Student: The target is GlcG protein: MLTVNRLNQTEAKLIIDGAVDKANELGIPMCISVVDESGSLLAFERMDGGKIHSITISQDKAFTAASARKGTHEFNQACIPGHENNLFGIHTALGGRMCIVGGGLPIYANGEVVGGIGVSSGSPEQDLGCAQAGVDTFSRISVL

The starting antibody Fv, numbered sequentially along each chain, is: VH: QITLKESGPTLVKPTQTLTLTCTVSGFPRKDLTAHWIRQPPGKALEWLGVIFRSDYKLYNAAFMSRLTITKDNSKNQVVLTMNNMDPVDTATYYCARIRISIGAIYYWGQGTLVTVSS VL: DIQMTQSPSSLSASVGDRVTITCKASQDINDELAWYQQKPGKAPKLLIYDASSRATGVPDRFSGSGYGTDFTFTISSLQPEDIATYFCQQTLIIRTTFGQGTKLEIK

A model of the two together, with the target as the first chain:
């Protein structure tokens, strides 16, 4: 029997608020998804002006980051055909849910993944910046 | 333009309840997240608490027995209520907005001095 | 609580001087430190966040450095308008705490 730590709804909503804060600083409306440690959706927000296709992309980024325990941008290099650690094709797995585009990050507590965040509608770097702001927000509130 | 403005009484007698109102405007999503911070004369700032957009609240443990923060989204107001005021509670009270992604305070109200005396 | 100890409590300097103020945290706060300027009767103004990042519109003469527990705020060339109280804030946790301040005066 395994015991796992899981983000709760309050934490997930506060994580979204942190990502939204960064999105407003950038002036880019985003879609933001937060998942638990299994990659299952806990909270979602589409800012007014967030792109429609970014709804699902944000969820897939969050799922990928939580389940793979790494940032979605880390898959980008590995998915080039002929690359050293060739994972080409992984983005077609699971009905296409494995997102290899930056903007997804795992969320840690005490060295363990407890969830993930995914952000979409900007460039991969802008999306990652918003995702990082969500992670940083969790760090600030996790000592509650 | 983003603004925060405190309003309420400037003189309160010991044991009375203080009620201060912060009017918040100009934030996207009509986000009324606001912190209350006070500064006793000549002393360090003290963080009192926060209400988030979601109505989630956190209080400084030293004040939580007599402190309540609420908001009214229709009036763009965040309200501080502090029971059982004492002369040591004399301070300038600020409402403020922390940019939660960095933890620093970008937006301050003008502050209101509240004097607690007989 | 994370305690913030600031020194000196007051400082006199001449226009053009380099001014240095220090802040110590009671525990490791990484780079999670902000610096504020507060003029008499006014609300504080953010100068530095994340120990060394200058807030928008803040002149280059203001800088910060440090990591862990020991932090430094510097005014490279003091100007007359820099008369104020300066204080630090730990930004590691939402239950934030502040230094007691350094009152800066012109000689």
């Amino acid at each position: 029997m395994l015991t796992v730590n899981r983000l709760n709804q309050t934490e997930a909503k506060l994580i979204i608020d942190g990502a939204v804060d960064k999105a407003n600083e950038l002036g880019i409306p985003m879609c933001i998804s937060v998942v638990d440690e299994s990659g299952s959706l806990l909270a979602f927000e589409r800012m007014d002006g967030g792109k429609i296709h970014s709804i699902t992309i944000s969820q897939d980024k969050a799922f990928t980051a939580a389940s793979a325990r790494k940032g979605t941008h880390e898959f980008n290099q590995a998915c080039i055909p002929g690359h050293e650690n060739n994972l080409f094709g992984i983005h077609t797995a699971l009905g296409g849910r494995m997102c290899i585009v930056g903007g997804g990050l795992p969320i840690y507590a005490n060295g363990e993944v407890v969830g993930g965040i995914g952000v979409s509608s900007g460039s991969p770097e802008q999306d990652l910046g918003c995702a990082q702001a969500g992670v940083d927000t969790f760090s600030r509130i996790s000592v509650l | 333009q983003i603004t925060l403005k405190e309003s309420g009484p400037t003189l309160v007698k010991p044991t009375q309840t203080l009620t201060l109102t912060c009017t918040v405007s100009g934030f996207p999503r009509k986000d009324l997240t606001a912190h209350w911070i006070r500064q006793p004369p000549g002393k360090a700032l003290e963080w009192l608490g926060v209400i988030f957009r979601s109505d989630y609240k956190l209080y400084n443990a030293a004040f939580m027995s007599r402190l309540t923060i609420t908001k009214d989204n229709s009036k763009n107001q965040v309200v501080l209520t502090m029971n059982n005021m004492d002369p040591v509670d004399t301070a300038t009270y600020y409402c403020a907005r922390i940019r939660i992604s960095i933890g620093a305070i970008y937006y301050w109200g003008q502050g209101t001095l509240v004097t607690v005396s007989s | 609580d994370i305690q913030m100890t600031q020194s000196p409590s007051s400082l006199s300097a001449s226009v053009g001087d380099r001014v240095t103020i220090t802040c110590k945290a009671s525990q490791d706060i990484n780079d999670e430190l902000a610096w504020y300027q507060q003029k008499p009767g006014k609300a504080p103004k953010l100068l530095i966040y994340d120990a060394s990042s200058r807030a928008t519109g803040v002149p280059d003469r203001f800088s910060g450095s440090g990591y862990g527990t020991d932090f430094t705020f510097t005014i490279s060339s003091l100007q007359p308008e820099d008369i104020a109280t300066y204080f630090c804030q730990q930004t590691l946790i939402i239950r934030t705490t502040f230094g007691q301040g350094t009152k800066l005066e012109i000689k």

Tutor: Every structure and outcome here is a computed prediction, not a laboratory measurement.

Student: Before I put H:R53Y on the order sheet, does it hurt binding?

Tutor: Yes, predicted binding suffers badly. With H: and L: marking the binder's heavy and light chains, and target residues left unprefixed, H:Arg53 in CDR-H2 forms salt bridges with Asp17 and Glu45. Tyrosine has no positive charge to offer these acids, which may explain the loss, though the mutant cannot be placed reliably on the target.

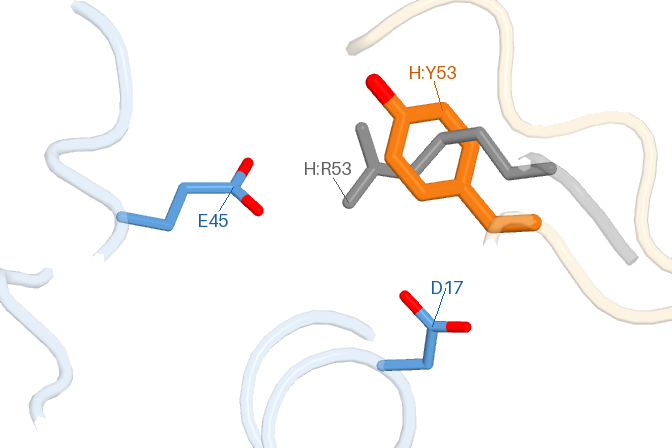
H:R53Y is shown with the old side chain in gray, the new one in orange, and target Asp17 and Glu45 in blue. Dashes in these pictures mark polar contacts in a single prediction; only those that persist from model to model count as bonds in the text.

Student: Consider H:S101D. Does it raise, lower, or preserve binding?

Tutor: It lowers predicted binding. H:Ser101 in CDR-H3 hydrogen-bonds to Asp21, and its backbone bonds to both Asp21 and Arg140. Aspartate instead makes a salt bridge with Lys22 but sits near Glu25. The lost bonds and that repulsion probably outweigh the new pairing.

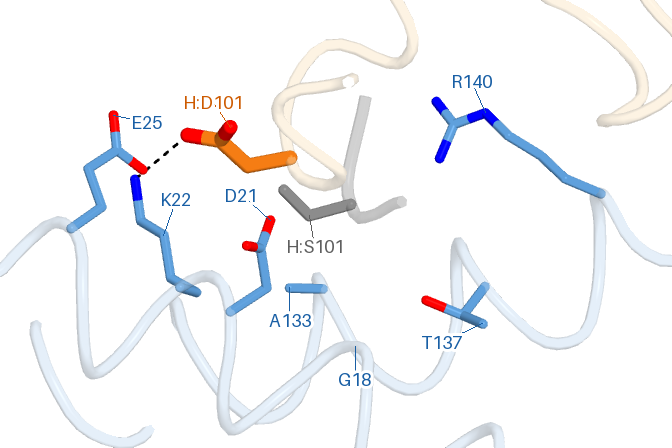
H:S101D is shown among target residues including Asp21, Lys22, Glu25 and Arg140.

Student: Is L:E32N harmful or helpful?

Tutor: Neither, according to the prediction. L:Glu32 in CDR-L1 forms a salt bridge with Arg140, and asparagine replaces it with a hydrogen bond. A neutral polar partner seems sufficient here. The starting design remains the parent sequence, the best so far against which each mutant is compared.

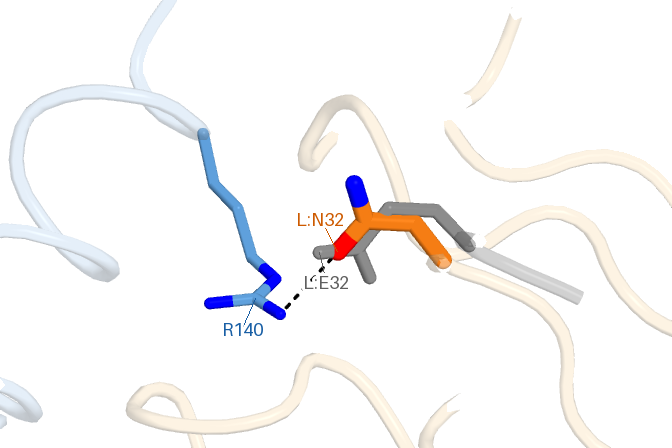
L:E32N is shown with target Arg140.

Student: Judge the H:I102N mutant: does binding drop?

Tutor: No, it holds steady in the model. Both isoleucine and asparagine only graze Arg140 from this CDR-H3 position, so there seems little to gain or lose.

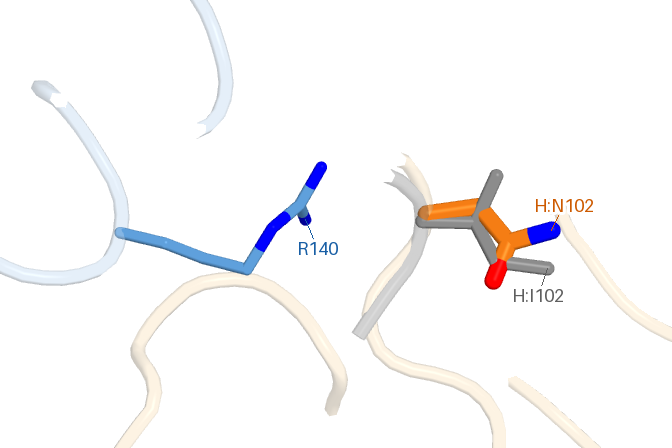
H:I102N is shown with target Arg140.

Student: Should I prioritize H:I102Y together with L:I93R?

Tutor: Yes, predicted binding rises, and both enter the parent sequence. H:Tyr102 stays at the fringe of Arg140. In CDR-L3, L:Ile93 rests against Val143, whereas L:Arg93 just brushes Arg140. Elsewhere, H:Arg99 gains a hydrogen bond to the Asp21 backbone, and H:Arg29 loses its salt bridge with Glu45. These contacts do not clearly explain the gain, and neither substitution can be credited alone.

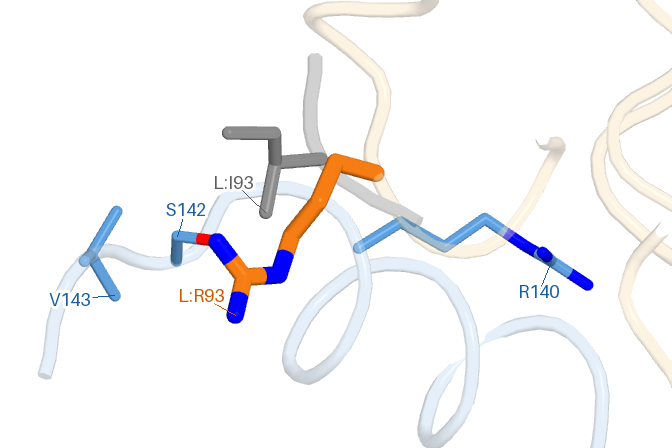
L:I93R is shown with target Arg140, Ser142 and Val143.

Student: Before I order H:G103N, does it hurt binding?

Tutor: No, it is predicted to help, and it joins the parent sequence. H:Gly103 in CDR-H3 hardly reaches Arg140, while asparagine lies against it and makes a hydrogen bond, plausibly because an amide oxygen suits arginine's donor groups. The wider interface shifts too: H:Ser54 meets Lys13, H:Tyr56 meets Ile141, and H:Arg97 forms a salt bridge with Asp21, while H:Arg99 gives up its bonds to Asp21 and its packing against Glu25.

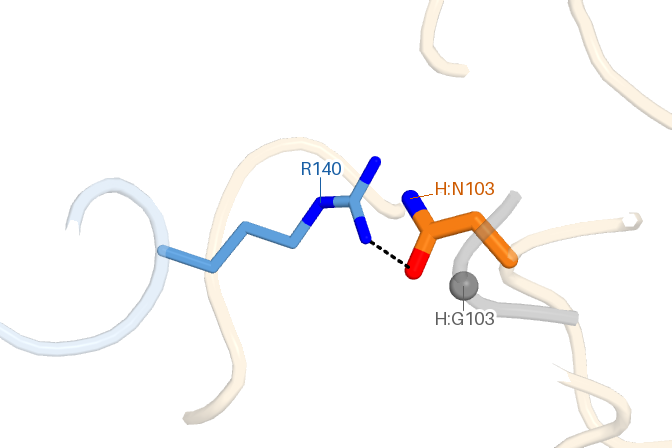
H:G103N is shown with target Arg140.

Student: Take H:R99D. Does it raise, lower, or preserve binding?

Tutor: It lowers predicted binding sharply. H:Arg99 in CDR-H3 now has only marginal contact with Glu25, but aspartate puts a negative charge beside that acid, so repulsion is a likely cause. Backbone hydrogen bonds from H:Ile100 to Glu25 and from L:Ile94 to Arg140 also disappear, although H:Ser101 gains a bond to Lys22.

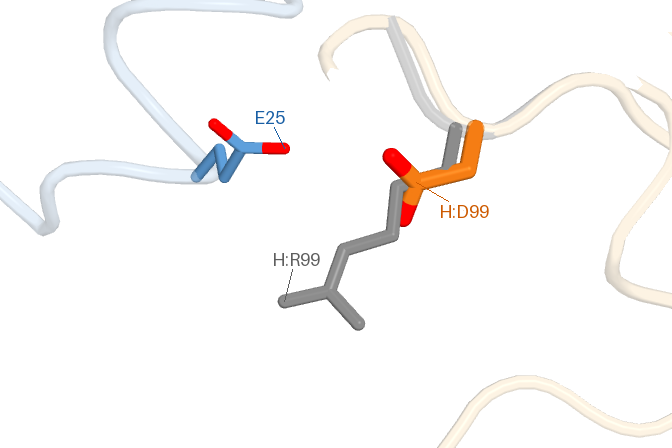
H:R99D is shown with target Glu25.

Student: Is H:S54K harmful or helpful?

Tutor: Very harmful, the prediction suggests. H:Ser54 in CDR-H2 fits against Lys13 and hydrogen-bonds to Asp17 through both backbone and side chain. Lysine might look attractive near acids, yet it only skims Asp17 and Glu45. H:Arg53 also loses its packing against Val20, as do H:Tyr56 and L:Ile94 against Ile141. This spot appears to need a compact hydrogen-bonding residue more than extra charge.

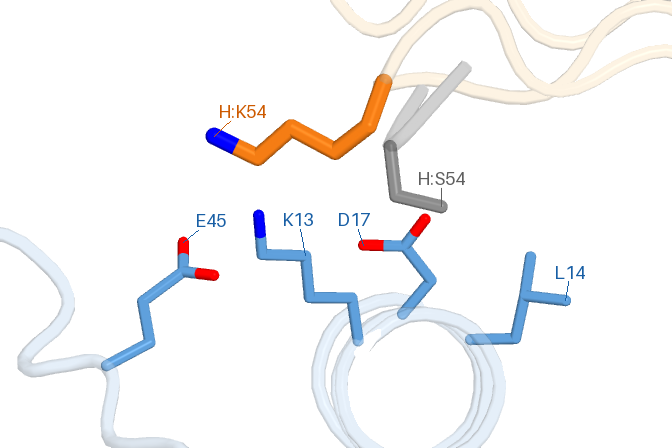
H:S54K is shown with target Lys13, Leu14, Asp17 and Glu45.

Student: Judge the H:K30N mutant: does binding drop?

Tutor: No, computed binding climbs, and H:Asn30 becomes part of the parent sequence. Neither residue at this CDR-H1 position keeps a consistent contact with the target, and H:Ile100 loses its backbone hydrogen bond to Glu25. The contacts leave this improvement unexplained.

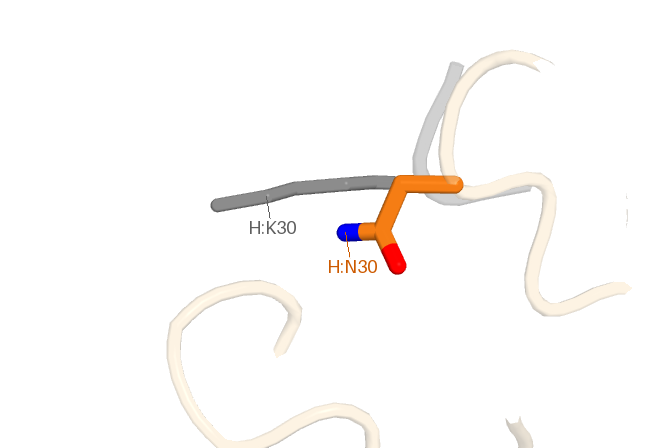
H:K30N is shown with no target residue near enough to draw.

Student: Should I prioritize L:T91R when choosing which binders to make?

Tutor: There is no particular reason to, since predicted binding is about unchanged. Threonine and arginine both sit at the edge of Arg140's reach in CDR-L3. H:Phe52 and H:Arg53 gain packing against Asp17, and L:Glu32 gains a salt bridge with Arg140, but added contacts need not mean a better design. The parent sequence keeps threonine.

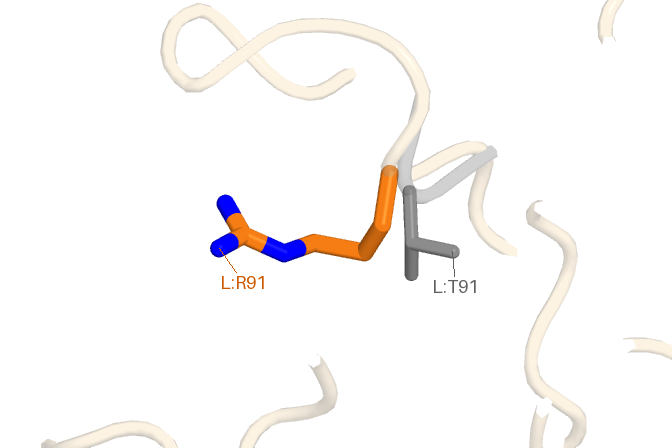
L:T91R is shown with no target residue near enough to draw.

Student: Before H:F52L goes on the order sheet, does it hurt binding?

Tutor: Yes, modelled binding suffers greatly. H:Phe52 in CDR-H2 lies against Leu14, whereas the smaller leucine scarcely reaches Leu14 or Asp17, so hydrophobicity without the reach seems insufficient. H:Arg29 also loses contacts with Asn24, Met47 and the Asp48 backbone. New contacts from H:Asp31 to Asn24, H:Arg53 to Asp17 and H:Ile100 to Glu25 do not compensate.

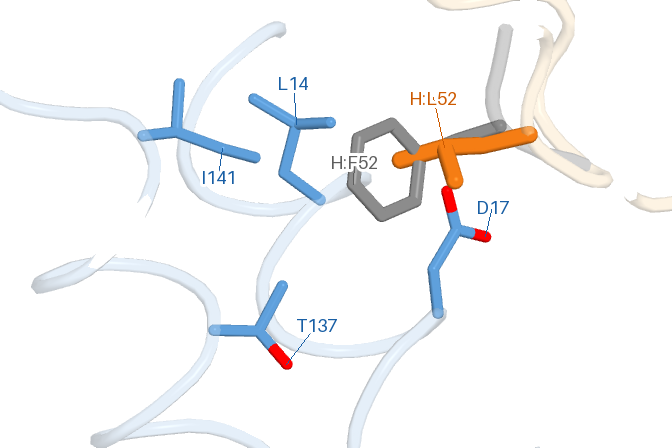
H:F52L is shown with target Leu14, Asp17, Thr137 and Ile141.

Student: Consider H:F52R. Does it raise, lower, or preserve binding?

Tutor: It lowers predicted binding, though less severely than leucine. Arginine keeps contact with Leu14, lies along Asp17 and forms a salt bridge with Asp21, with the same surrounding gains and losses I just described. Its length and charge may recover part of what the aromatic ring provides, but phenylalanine stays.

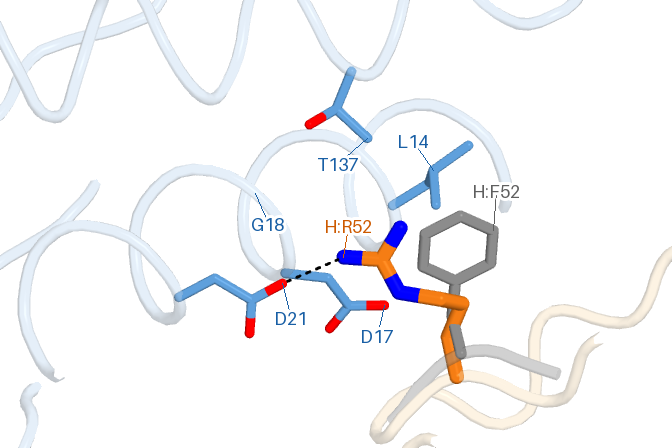
H:F52R is shown among target residues including Leu14, Asp17 and Asp21.

Student: Is H:P28K combined with H:R99L harmful or helpful?

Tutor: Neither, as modelled, so the parent sequence stands. H:Pro28 in CDR-H1 rests on Asn24, which lysine only brushes, while H:Leu99 sits more closely against Glu25 than arginine does. This hints that H:99 can do without a positive charge even though it tolerates aspartate poorly. However, the two substitutions could be offsetting each other.

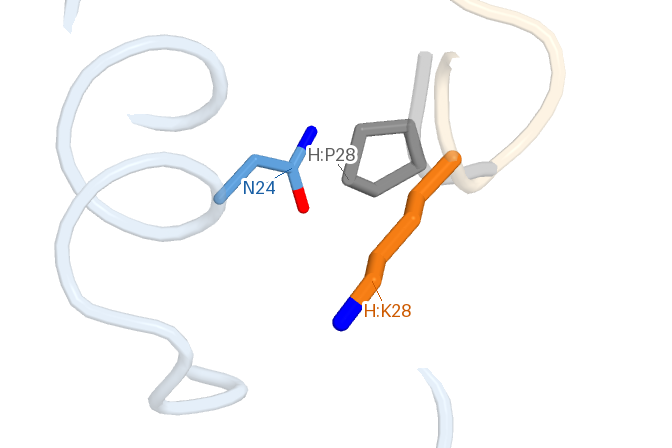
H:P28K is shown with target Asn24.

Student: Judge the H:N103G mutant: does binding drop?

Tutor: Yes, it drops steeply in the prediction. Returning to glycine removes the hydrogen bond and packing with Arg140, along with the contacts from H:Ser54 to Lys13 and H:Tyr56 to Ile141. H:Arg99 regains its hold on Asp21 and Glu25, and H:Asp31 no longer sits near the like-charged Asp21, but that is not enough. The reversal suggests that asparagine supports the wider arrangement as well as its own contact.

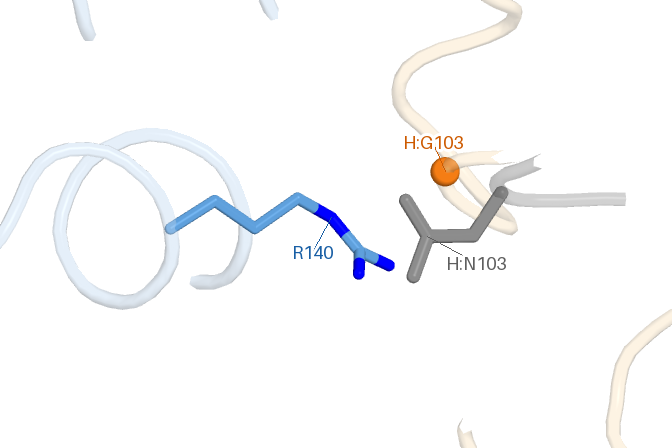
H:N103G is shown with target Arg140.

Student: Should I prioritize H:R53K?

Tutor: No, deprioritize it, because expected binding falls a long way. H:Arg53 bridges both Asp17 and Glu45 and leans on Val20. Lysine still touches Asp17 but forms a salt bridge only with Glu45. Among other shifts, H:Arg29 trades its hydrogen bonds to Asn24 and Asp48 for a salt bridge with Glu45. Taken with the tyrosine mutant, this suggests that the site needs arginine's broad, charged guanidinium group to span both acids.

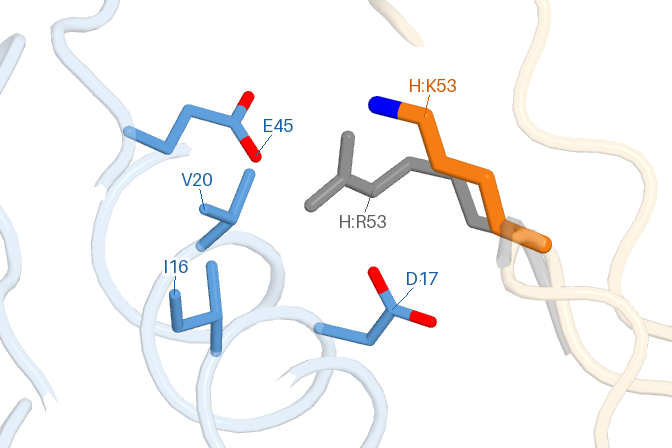
H:R53K is shown with target Ile16, Asp17, Val20 and Glu45.

Student: Before I order H:I100Y, tell me: does it hurt binding?

Tutor: Yes, predicted binding suffers severely. H:Ile100 in CDR-H3 nestles against Asp21, Lys22 and Glu25, helical residues whose side chains offer nonpolar carbons beneath their charged tips. Tyrosine makes a backbone hydrogen bond to Glu25 but loses that packing, and H:Arg29 loses its bond to Asn24. The ring is probably a poor shape for this surface.

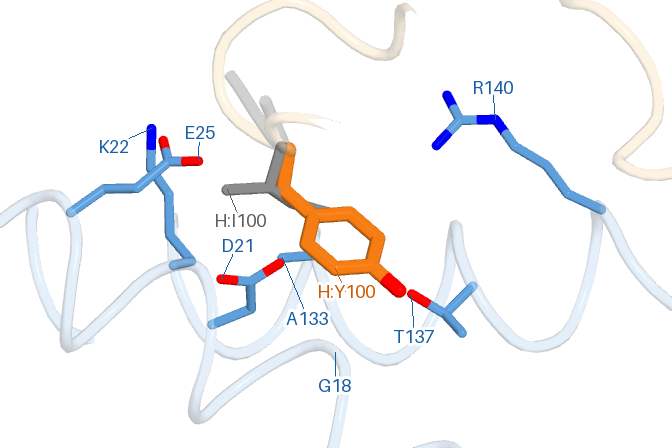
H:I100Y is shown among target residues including Asp21, Lys22 and Glu25.

Student: Consider L:R93D. Does it raise, lower, or preserve binding?

Tutor: It preserves predicted binding. L:Arg93 makes only glancing contact with Arg140, Ser142 and Val143, while aspartate settles against Val143. L:Leu92 and L:Arg95 also pick up contacts with Val143, and H:Phe52 with Asp17. Charge seems to matter little at this position, and the parent sequence keeps arginine.

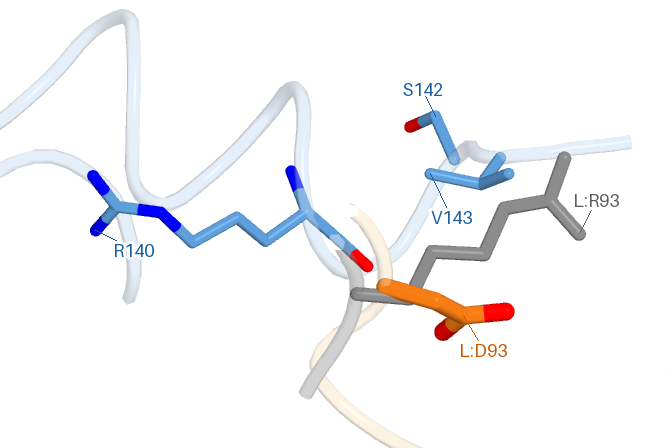
L:R93D is shown with target Arg140, Ser142 and Val143.

Student: Which design ranks best overall?

Tutor: The one carrying H:K30N, H:I102Y, H:G103N and L:I93R. It is predicted to be far better than the start, and its interface is modelled with confidence. Its sequence is: VH: QITLKESGPTLVKPTQTLTLTCTVSGFPRNDLTAHWIRQPPGKALEWLGVIFRSDYKLYNAAFMSRLTITKDNSKNQVVLTMNNMDPVDTATYYCARIRISYNAIYYWGQGTLVTVSS VL: DIQMTQSPSSLSASVGDRVTITCKASQDINDELAWYQQKPGKAPKLLIYDASSRATGVPDRFSGSGYGTDFTFTISSLQPEDIATYFCQQTLRIRTTFGQGTKLEIK

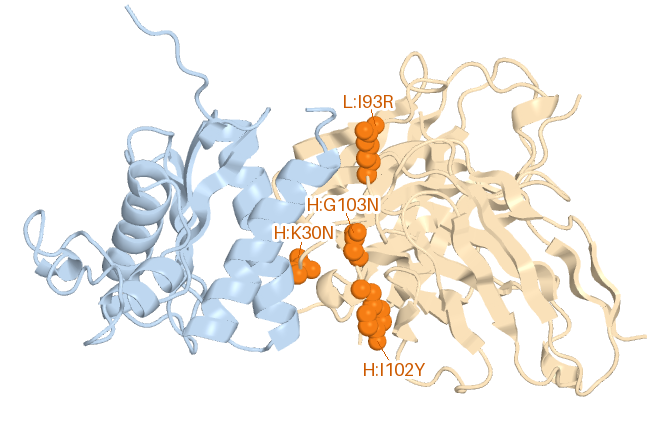
The whole final complex is shown with the target in pale blue, the binder in pale orange, and side chains that differ from the start as orange spheres.

Student: So what does this target want from a binder?

Tutor: The predictions favor a closely fitted CDR-H2: an aromatic ring at H:52 against Leu14, arginine at H:53 spanning Asp17 and Glu45, and a small serine at H:54 bonding to Asp17. In CDR-H3, they favor branched, nonpolar isoleucine at H:100 against the helix, neutral serine at H:101, which bonds to Glu25 in the best design, and asparagine at H:103 against Arg140. H:Arg29, H:Tyr56, H:Arg97 and L:Ile94 also make contacts, though no mutant tests them.

There appears to be more freedom at H:102, L:32, L:91 and L:93, and asparagine is favored over lysine at H:30 for no evident reason. The predictions argue against acids at H:99 or H:101 near Glu25, and against larger side chains at H:54 or H:100. They also disfavor the seemingly conservative H:F52L and H:R53K, which suggests that shape and reach matter here alongside charge and hydrophobicity.